# Mutations in a helical minibinder against a Chloroflexota LAGLIDADG protein

The binder covered a surface with two adjoining regions on its target, a homing endonuclease LAGLIDADG domain-containing protein from Chloroflexota. One was a helix presenting a tyrosine among several glutamates. The other was a largely hydrophobic patch of strands, bordered by a loop rich in aromatic residues and prolines. The binder, an 82-residue minibinder, lay across this surface with two helices. All structures and binding outcomes described here were predicted by computation, and none was measured in an experiment.

Target sequence: MTPSEVLRSITEFVGYCEEGNDLKALNEAAIILSPNDDDFFRDLNNSTNRVIQEIEVSSRVTGRTATDDHGTRWIILTESDFISLVSLIDKFSMRISELNLGPRMIAAVFKGNFRGTKSYWICNYRTSRYYPFVPTGSNQRDYETETGIAEMFSFHGIPVESPQHWYPLWNAPL

Starting binder sequence: MSEEEKKLKEEMEKLYFDLRVLNRQYRRALKRKRKSEKKGKDTSDIEKEIEEIKQERREVKGKLREVAAQLQEIYYSHFFHR

A model of the two together, with the target as the first chain:
Amino acid sequence: MTPSEVLRSITEFVGYCEEGNDLKALNEAAIILSPNDDDFFRDLNNSTNRVIQEIEVSSRVTGRTATDDHGTRWIILTESDFISLVSLIDKFSMRISELNLGPRMIAAVFKGNFRGTKSYWICNYRTSRYYPFVPTGSNQRDYETETGIAEMFSFHGIPVESPQHWYPLWNAPL
Amino acid sequence: MSEEEKKLKEEMEKLYFDLRVLNRQYRRALKRKRKSEKKGKDTSDIEKEIEEIKQERREVKGKLREVAAQLQEIYYSHFFHR
Repeated sequence: MTPSEVLRSITEFVGYCEEGNDLKALNEAAIILSPNDDDFFRDLNNSTNRVIQEIEVSSRVTGRTATDDHGTRWIILTESDFISLVSLIDKFSMRISELNLGPRMIAAVFKGNFRGTKSYWICNYRTSRYYPFVPTGSNQRDYETETGIAEMFSFHGIPVESPQHWYPLWNAPL
Repeated sequence: MSEEEKKLKEEMEKLYFDLRVLNRQYRRALKRKRKSEKKGKDTSDIEKEIEEIKQERREVKGKLREVAAQLQEIYYSHFFHR
């Protein structure tokens, strides 16, 4: 599978599972970047808005940015439709790659709900594999729910990270 | 990769695998309990089994927390800097 095909694989999984109420996608996603000296990172808000305009998205798309405690940059995008949201993230990623900033992309993060529990579904750009992250507060995570989500990913043909690479994203800004 | 790092990563893999097995056992025990309740049968043995599985899951989670804490530097380096 290509990186784009892996990224988009989450849409087929979510669409399949929503009928059973096991998994529900929310309308917010992010791209995590490791910044460098490129002008893109000097005014990340402006750069984000410019890319949004270039990819000709609907007026309902919004973007915001954040910097976490490690200095990592987050581009956070909102859509009302999950399939459109995944497509938006993919197009944004391709535009970043066209700017020769592909190596700066760490992961795509989709927010969802699994059986009533908030979860994050994280696609590592370096491995093109997904892993789940289910924070429960105070630097705690729900390992049982994470394991269940990963089994569902595998059952539906989504490439899954080895658990030794399920890095926690504490204090994710979405 | 150091021998210590390799051991910790292998332990992490094993612990997540153990948790997956325990989660499957838990789901099966819950199903058996519901089936016995519908038939009006005694469930005390099944309930004891469920509690033992829950205790084993707590132990695995404690070990996962310990191993993850020891891998914190490596997680950060691999995820954010490579």

Each mutant was made from the best design so far and compared with it. Mutations always refer to binder residues.

## Phe79 to Ala

Mutating Phe79 to Ala reduced predicted binding, and the starting design was retained. Near the end of the binder's second helix, Phe79 had rested against the target's Ile106, Tyr167 and Leu169. The alanine mutant could not be placed on the target with confidence, probably because a methyl group covers little of the hydrophobic surface that a phenyl ring can bury.

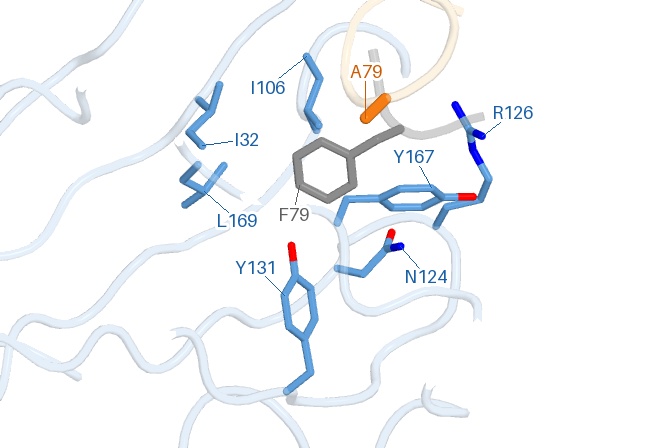
Phe79 to Ala near target Ile106, Tyr167 and Leu169, with the old side chain in gray, the new one in orange and target residues in blue. Only one of the repeated predictions is pictured each time, with dashes for its possible hydrogen bonds; the description keeps to bonds found in a majority of the models.

## Tyr75 to Gln

Changing Tyr75 to Gln gave a large predicted gain, and this mutant became the best design so far. The tyrosine, on the second helix, had hydrogen-bonded to the backbone of target Gln164 and lain against Gln164 and Tyr167. Glutamine kept the hydrogen bond without that packing. Nearby, binder His78 gained a hydrogen bond to target Glu161 and contact with His165, while binder Phe79 reached target Ile32. The slimmer side chain may have let the end of the helix settle more closely onto the target.

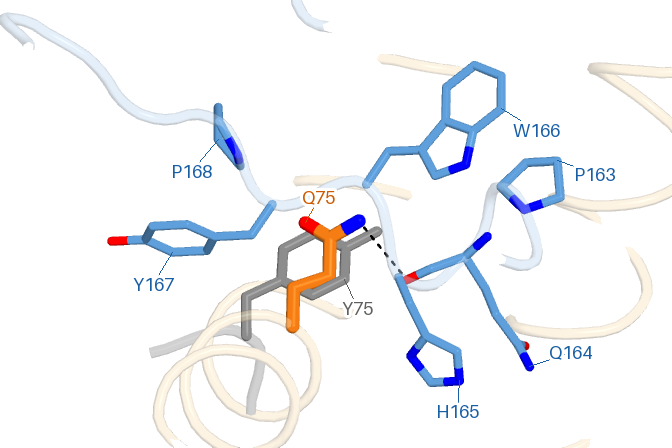
Tyr75 to Gln beside the target loop from Pro163 to Pro168.

## Arg65 to Asn

With Arg65 mutated to Asn, the modelled interface deteriorated, and the mutation was dropped. On the second helix, the arginine's packing against target Tyr143 gave way to a hydrogen bond from asparagine. Binder Gln72 gained contacts with target Tyr167, Pro168 and Trp170, but binder His78 lost its hydrogen bonds to target Arg126 and Glu161 and its contact with His165. These distant losses may have outweighed the gains.

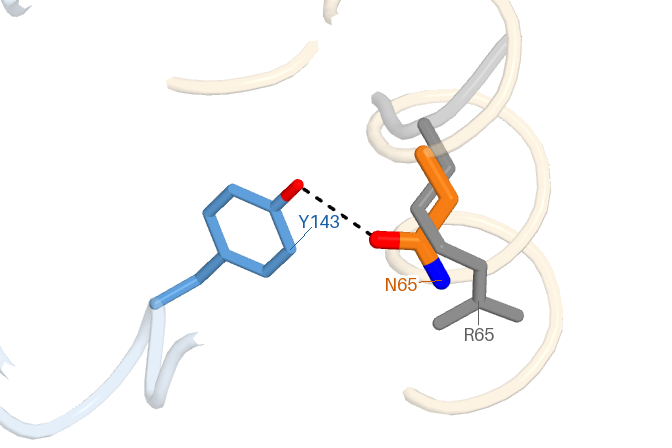
Arg65 to Asn next to target Tyr143.

## Tyr16 to Asn

Replacing Tyr16 with Asn sharply decreased predicted affinity, so the tyrosine stayed. From the first helix, its ring had nestled among the target's Tyr143, Thr147, Pro163 and Trp166, spanning the helix and the loop. No reliable binding mode emerged for the mutant. A short, polar amide is presumably a poor substitute for a broad ring among aromatic and proline neighbors.

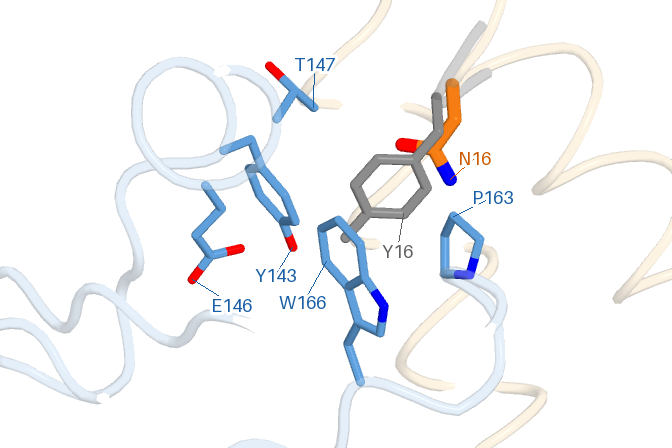
Tyr16 to Asn, overlaid on the earlier design's pose, with target Tyr143, Thr147, Pro163 and Trp166.

## Phe80 to Met

The mutation of Phe80 to Met was computed to be strongly unfavorable and was not kept. Phe80, at the end of the second helix, had contacted target Ile106 and Tyr167, and with methionine the binder's placement became uncertain. Because methionine is also hydrophobic, the result suggested that the flat, rigid shape of the ring mattered.

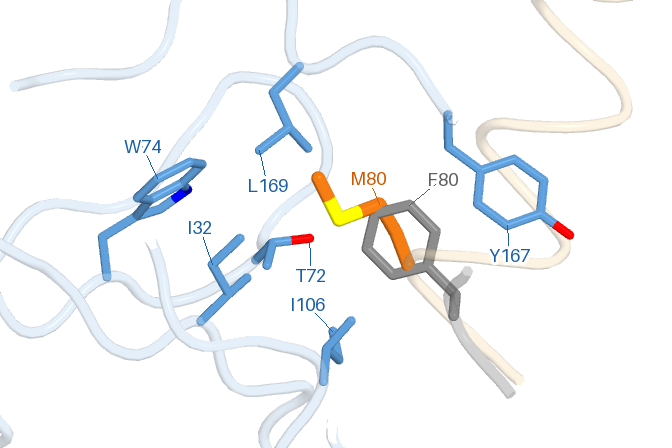
Phe80 to Met among target Thr72, Ile106, Tyr167 and Leu169.

## Tyr16 to Glu

Mutating Tyr16 to Glu produced a large predicted loss, leaving the best design so far unchanged. The ring that had met target Tyr143, Thr147, Pro163 and Trp166 was gone, and the complex could not be modelled with confidence. A carboxylate is costly to bury, especially beside an acidic helix, although the similar result with neutral asparagine suggested that losing the ring was damaging enough.

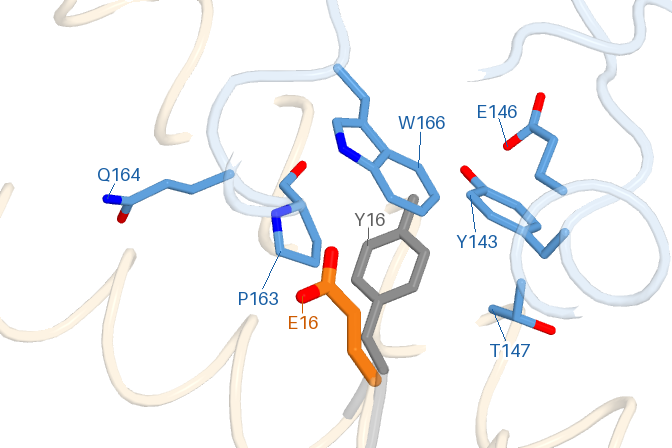
Tyr16 to Glu, superimposed on the earlier design's pose, with target Tyr143, Glu146, Pro163 and Trp166.

## Arg20 to Leu and Tyr76 to Phe

When Arg20 to Leu was combined with Tyr76 to Phe, predicted binding was essentially unchanged, and neither was carried forward. On the first helix, Leu20 gave up the arginine's salt bridge to target Glu151 but still touched that residue and added Thr147. On the second, Phe76 kept the contact with target Tyr167 and added His70. Binder Asn23 lost contact with target Glu144, and binder His78 lost hydrogen bonds to target Arg126 and Glu161. New packing may have roughly offset the lost polar interactions.

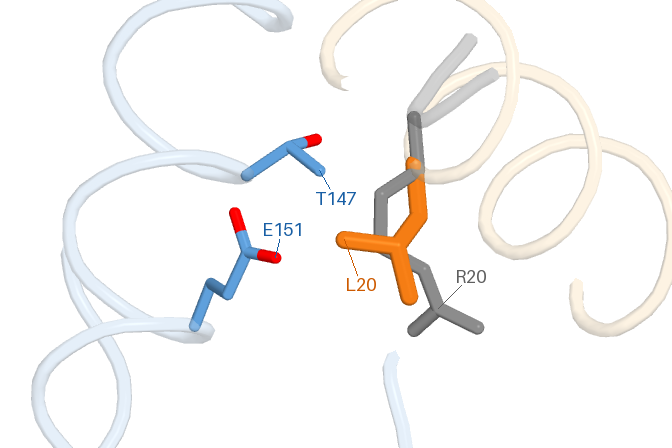
Arg20 to Leu facing target Thr147 and Glu151.

## Tyr16 to Phe and Phe80 to Leu

Pairing Tyr16 to Phe with Phe80 to Leu greatly reduced predicted binding, and the pair was discarded. Both changes were conservative, removing a hydroxyl near target Tyr143 and Trp166 and putting an aliphatic group in place of the ring against target Ile106 and Tyr167. Even so, no dependable pose was obtained. Since Phe80 had already proved sensitive on its own, this mutant did not establish whether the Tyr16 hydroxyl was needed.

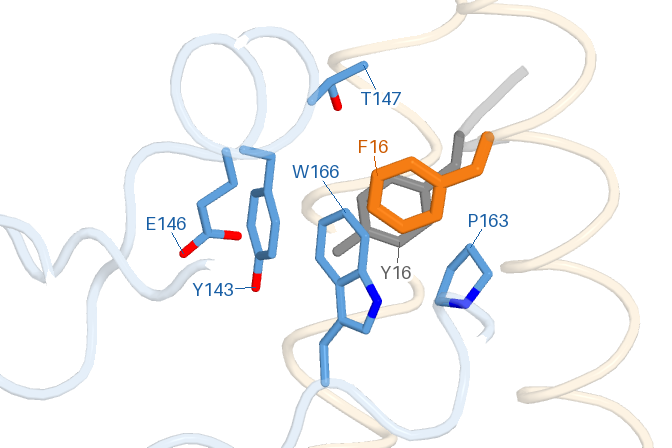
Tyr16 to Phe among target Tyr143, Glu146, Pro163 and Trp166.

## Phe79 to Gly

Changing Phe79 to Gly caused a steep fall in predicted affinity, and phenylalanine was retained. In the best design so far, its ring occupied a pocket formed by the target's Ile32, Ile106, Ala107, Ile122, Tyr131, Tyr167 and Leu169. Glycine would leave this pocket empty and could also fray the helix, either of which might explain why the mutant had no well-defined position on the target.

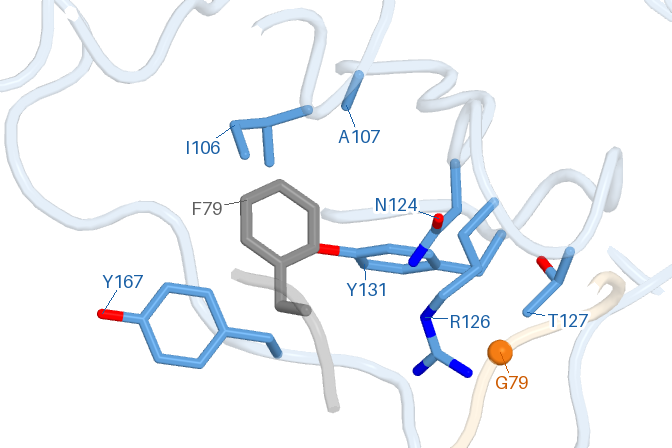
Phe79 to Gly, laid over the earlier design's pose, with target Ile106, Ala107, Tyr131 and Tyr167.

## Tyr16 to Leu and Phe80 to Ser

With Tyr16 to Leu and Phe80 to Ser together, the modelled interface deteriorated severely, and both were set aside. Leu16 still met target Tyr143 and Pro163 but no longer reached Thr147 or Trp166. Ser80 only grazed target Ile106 and lost Tyr167. Binder Leu19 and Arg65 also came away from target Tyr143, as did binder Arg20 from target Glu151. The smaller side chains appeared to loosen both regions of the interface, though their separate effects could not be resolved.

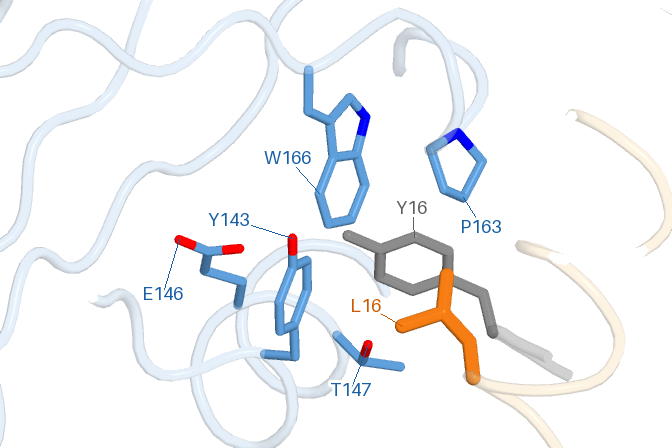
Tyr16 to Leu with target Tyr143, Thr147, Pro163 and Trp166.

## Lys9 to Tyr and Tyr16 to Arg

The combination of Lys9 to Tyr and Tyr16 to Arg was computed to be highly unfavorable and was not adopted. Early in the first helix, Tyr9 touched target Gln164 as the lysine had. Arg16 retained target Tyr143 and Trp166 but lost Thr147 and Pro163. Binder Met12 and Arg65 lost their packing, and binder His78 lost a hydrogen bond to target Arg126. The contacts pointed to position 16 as the likelier cause, but Tyr9 was never tested alone.

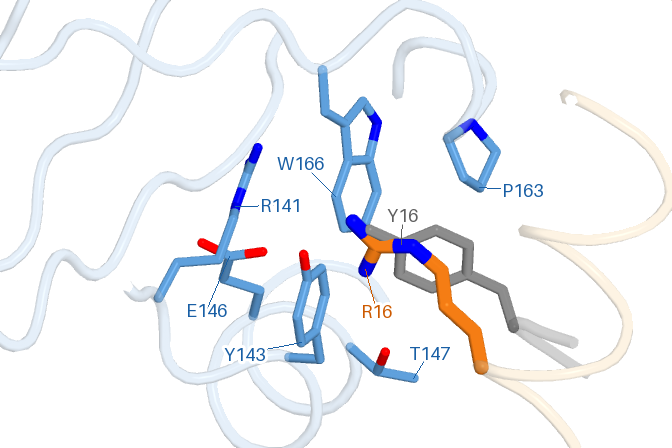
Tyr16 to Arg near target Arg141, Tyr143, Pro163 and Trp166.

## Lys61 to Leu and Leu64 to Glu

Introducing Lys61 to Leu with Leu64 to Glu led to a large predicted loss, so neither was kept. Both original residues, on the second helix, had leaned on target Tyr143, and Lys61 had also formed a salt bridge with target Glu144. The mutant yielded no trustworthy model of the complex. Removing a positive charge and adding a negative one plausibly clashed with the acidic target helix, although either mutation could have dominated.

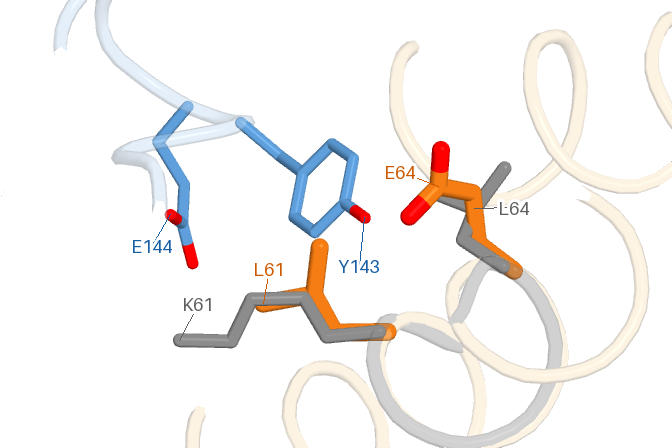
Lys61 to Leu and Leu64 to Glu, overlaid on the earlier design's pose, with target Tyr143 and Glu144.

## Glu13 to Leu

Mutating Glu13 to Leu left predicted affinity about the same, and glutamate was retained. On the first helix, Glu13 had only brushed target Ser162, Pro163 and Gln164, whereas leucine packed against the latter two. Binder Gln72 and Gln75 gained contact with target Tyr167, but binder Arg20, Arg65 and Tyr76 each lost packing. Contact seemed to have been redistributed with little net benefit.

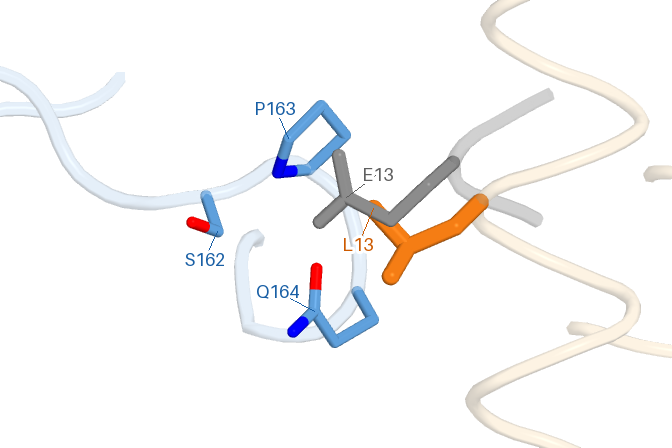
Glu13 to Leu alongside target Ser162, Pro163 and Gln164.

## His78 to Trp and Phe79 to Val

For His78 to Trp with Phe79 to Val, predicted binding was much reduced, and the mutant was rejected. His78 had hydrogen-bonded to target Arg126 and Glu161 and touched His165, while its neighbor Phe79 filled the hydrophobic pocket. The bound arrangement of the mutant was uncertain. The results with alanine and glycine suggested that the small valine could account for the loss, leaving the effect of tryptophan unknown.

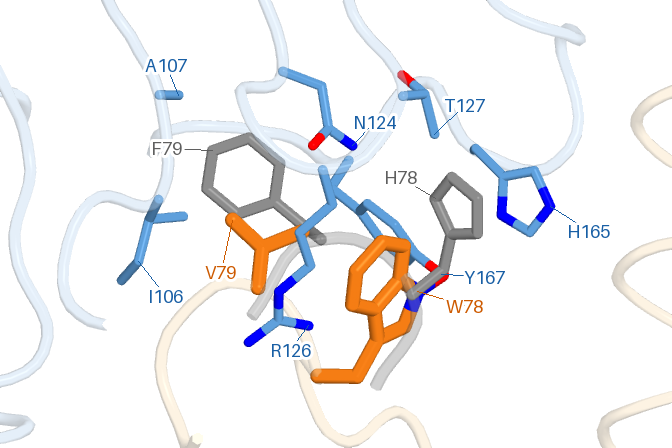
His78 to Trp and Phe79 to Val near target Ile106, Arg126, His165 and Tyr167.

## Phe79 to Tyr

Replacing Phe79 with Tyr greatly decreased predicted affinity, and the mutation was dropped. Although it added only a hydroxyl, the binder could no longer be positioned reliably. The pocket lined by target Ile32, Ile106, Ile122 and Tyr131 may have lacked either the room or a hydrogen-bonding partner for that group. Taken with the smaller substitutions, this implied a close fit to phenylalanine.

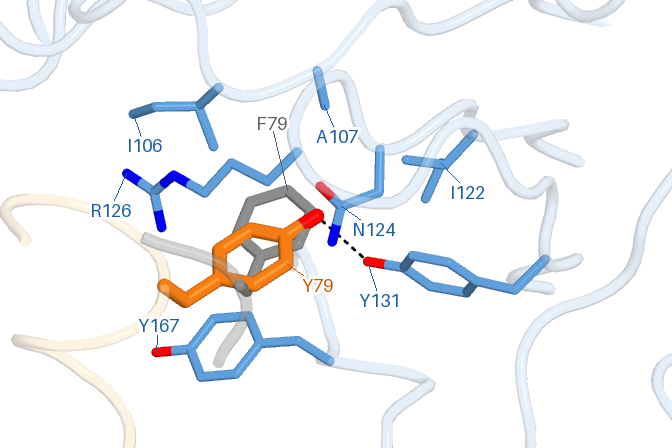
Phe79 to Tyr among target Ile106, Ala107, Ile122, Tyr131 and Tyr167.

## Leu30 to Asp and His78 to Glu

With Leu30 to Asp and His78 to Glu, the modelled interface improved, and both joined Gln75 in the best design so far. Position 30, on the first helix, had no persistent target contact before or after. Glu78 gave up the histidine's hydrogen bonds and only skimmed target Arg126 and His165. Meanwhile, binder Glu13 gained a hydrogen bond to the backbone of target Gln164, and binder His81 exchanged hydrogen bonds to target Ile106 and Asn124 for one to Arg126. A negative charge near Arg126 may have helped, but the contacts did not clearly explain the gain, and neither mutation was tested alone.

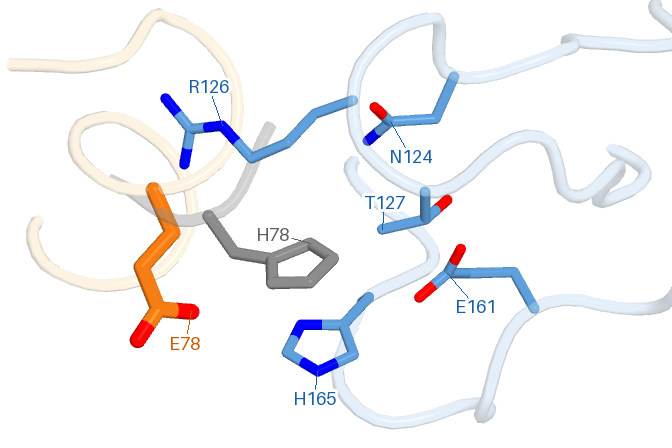
His78 to Glu near target Arg126, Glu161 and His165.

## Arg65 to Asp

Mutating Arg65 to Asp increased predicted affinity, and the mutation was kept. Aspartate preserved the packing against target Tyr143 and added a hydrogen bond to it. Binder Tyr16 gained a hydrogen bond to target Glu146 and binder Gln75 met target Tyr167, while binder Asn23 lost contact with target Glu144. Asparagine had also bonded to Tyr143 yet fared worse, so that bond alone was not the explanation. The retained packing or the stronger carboxylate acceptor may have mattered, but the two mutants also differed at positions 30 and 78.

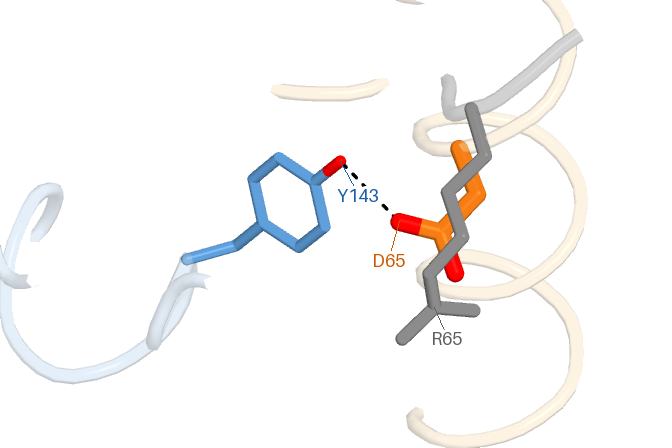
Arg65 to Asp next to target Tyr143.

## The design with Gln75, Asp30, Glu78 and Asp65

The best design overall carried Tyr75 to Gln, Leu30 to Asp, His78 to Glu and Arg65 to Asp. Its predicted binding was greatly improved over the start, and its interface was modelled with confidence.

Final binder sequence: MSEEEKKLKEEMEKLYFDLRVLNRQYRRADKRKRKSEKKGKDTSDIEKEIEEIKQERREVKGKLDEVAAQLQEIQYSEFFHR

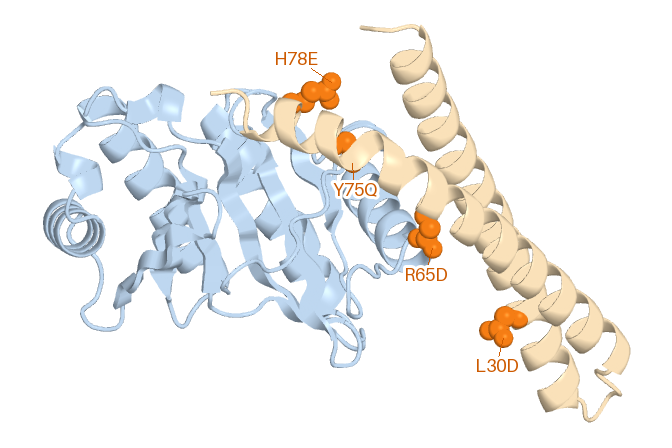
The final complex, with the target in pale blue, the binder in pale orange and the side chains that differ from the start as orange spheres.

Against this target, the predictions favored a binder anchored by three aromatic residues: Phe79 in the hydrophobic pocket, Phe80 against target Thr72, Ile106 and Tyr167, and Tyr16 among target Tyr143, Pro163 and Trp166. Around these anchors, they favored glutamine at position 75, bonding to the backbone of target Gln164, and aspartate at position 65, bonding to target Tyr143. Asp30 and Glu78 were supported only as a pair. Along the acidic target helix, the final model placed binder Leu19 and Leu64 against target Tyr143, with salt bridges from binder Arg57 and Lys61 to target Glu144 and from binder Arg27 to target Glu151.

Binder positions 13, 20 and 76 tolerated the hydrophobic replacements tried, without a predicted gain. The predictions argued against shrinking Phe79 or adding a hydroxyl to it, exchanging the ring at position 16 or 80 for a non-aromatic side chain, and replacing Lys61 and Leu64 with a more acidic pair opposite the target's glutamates.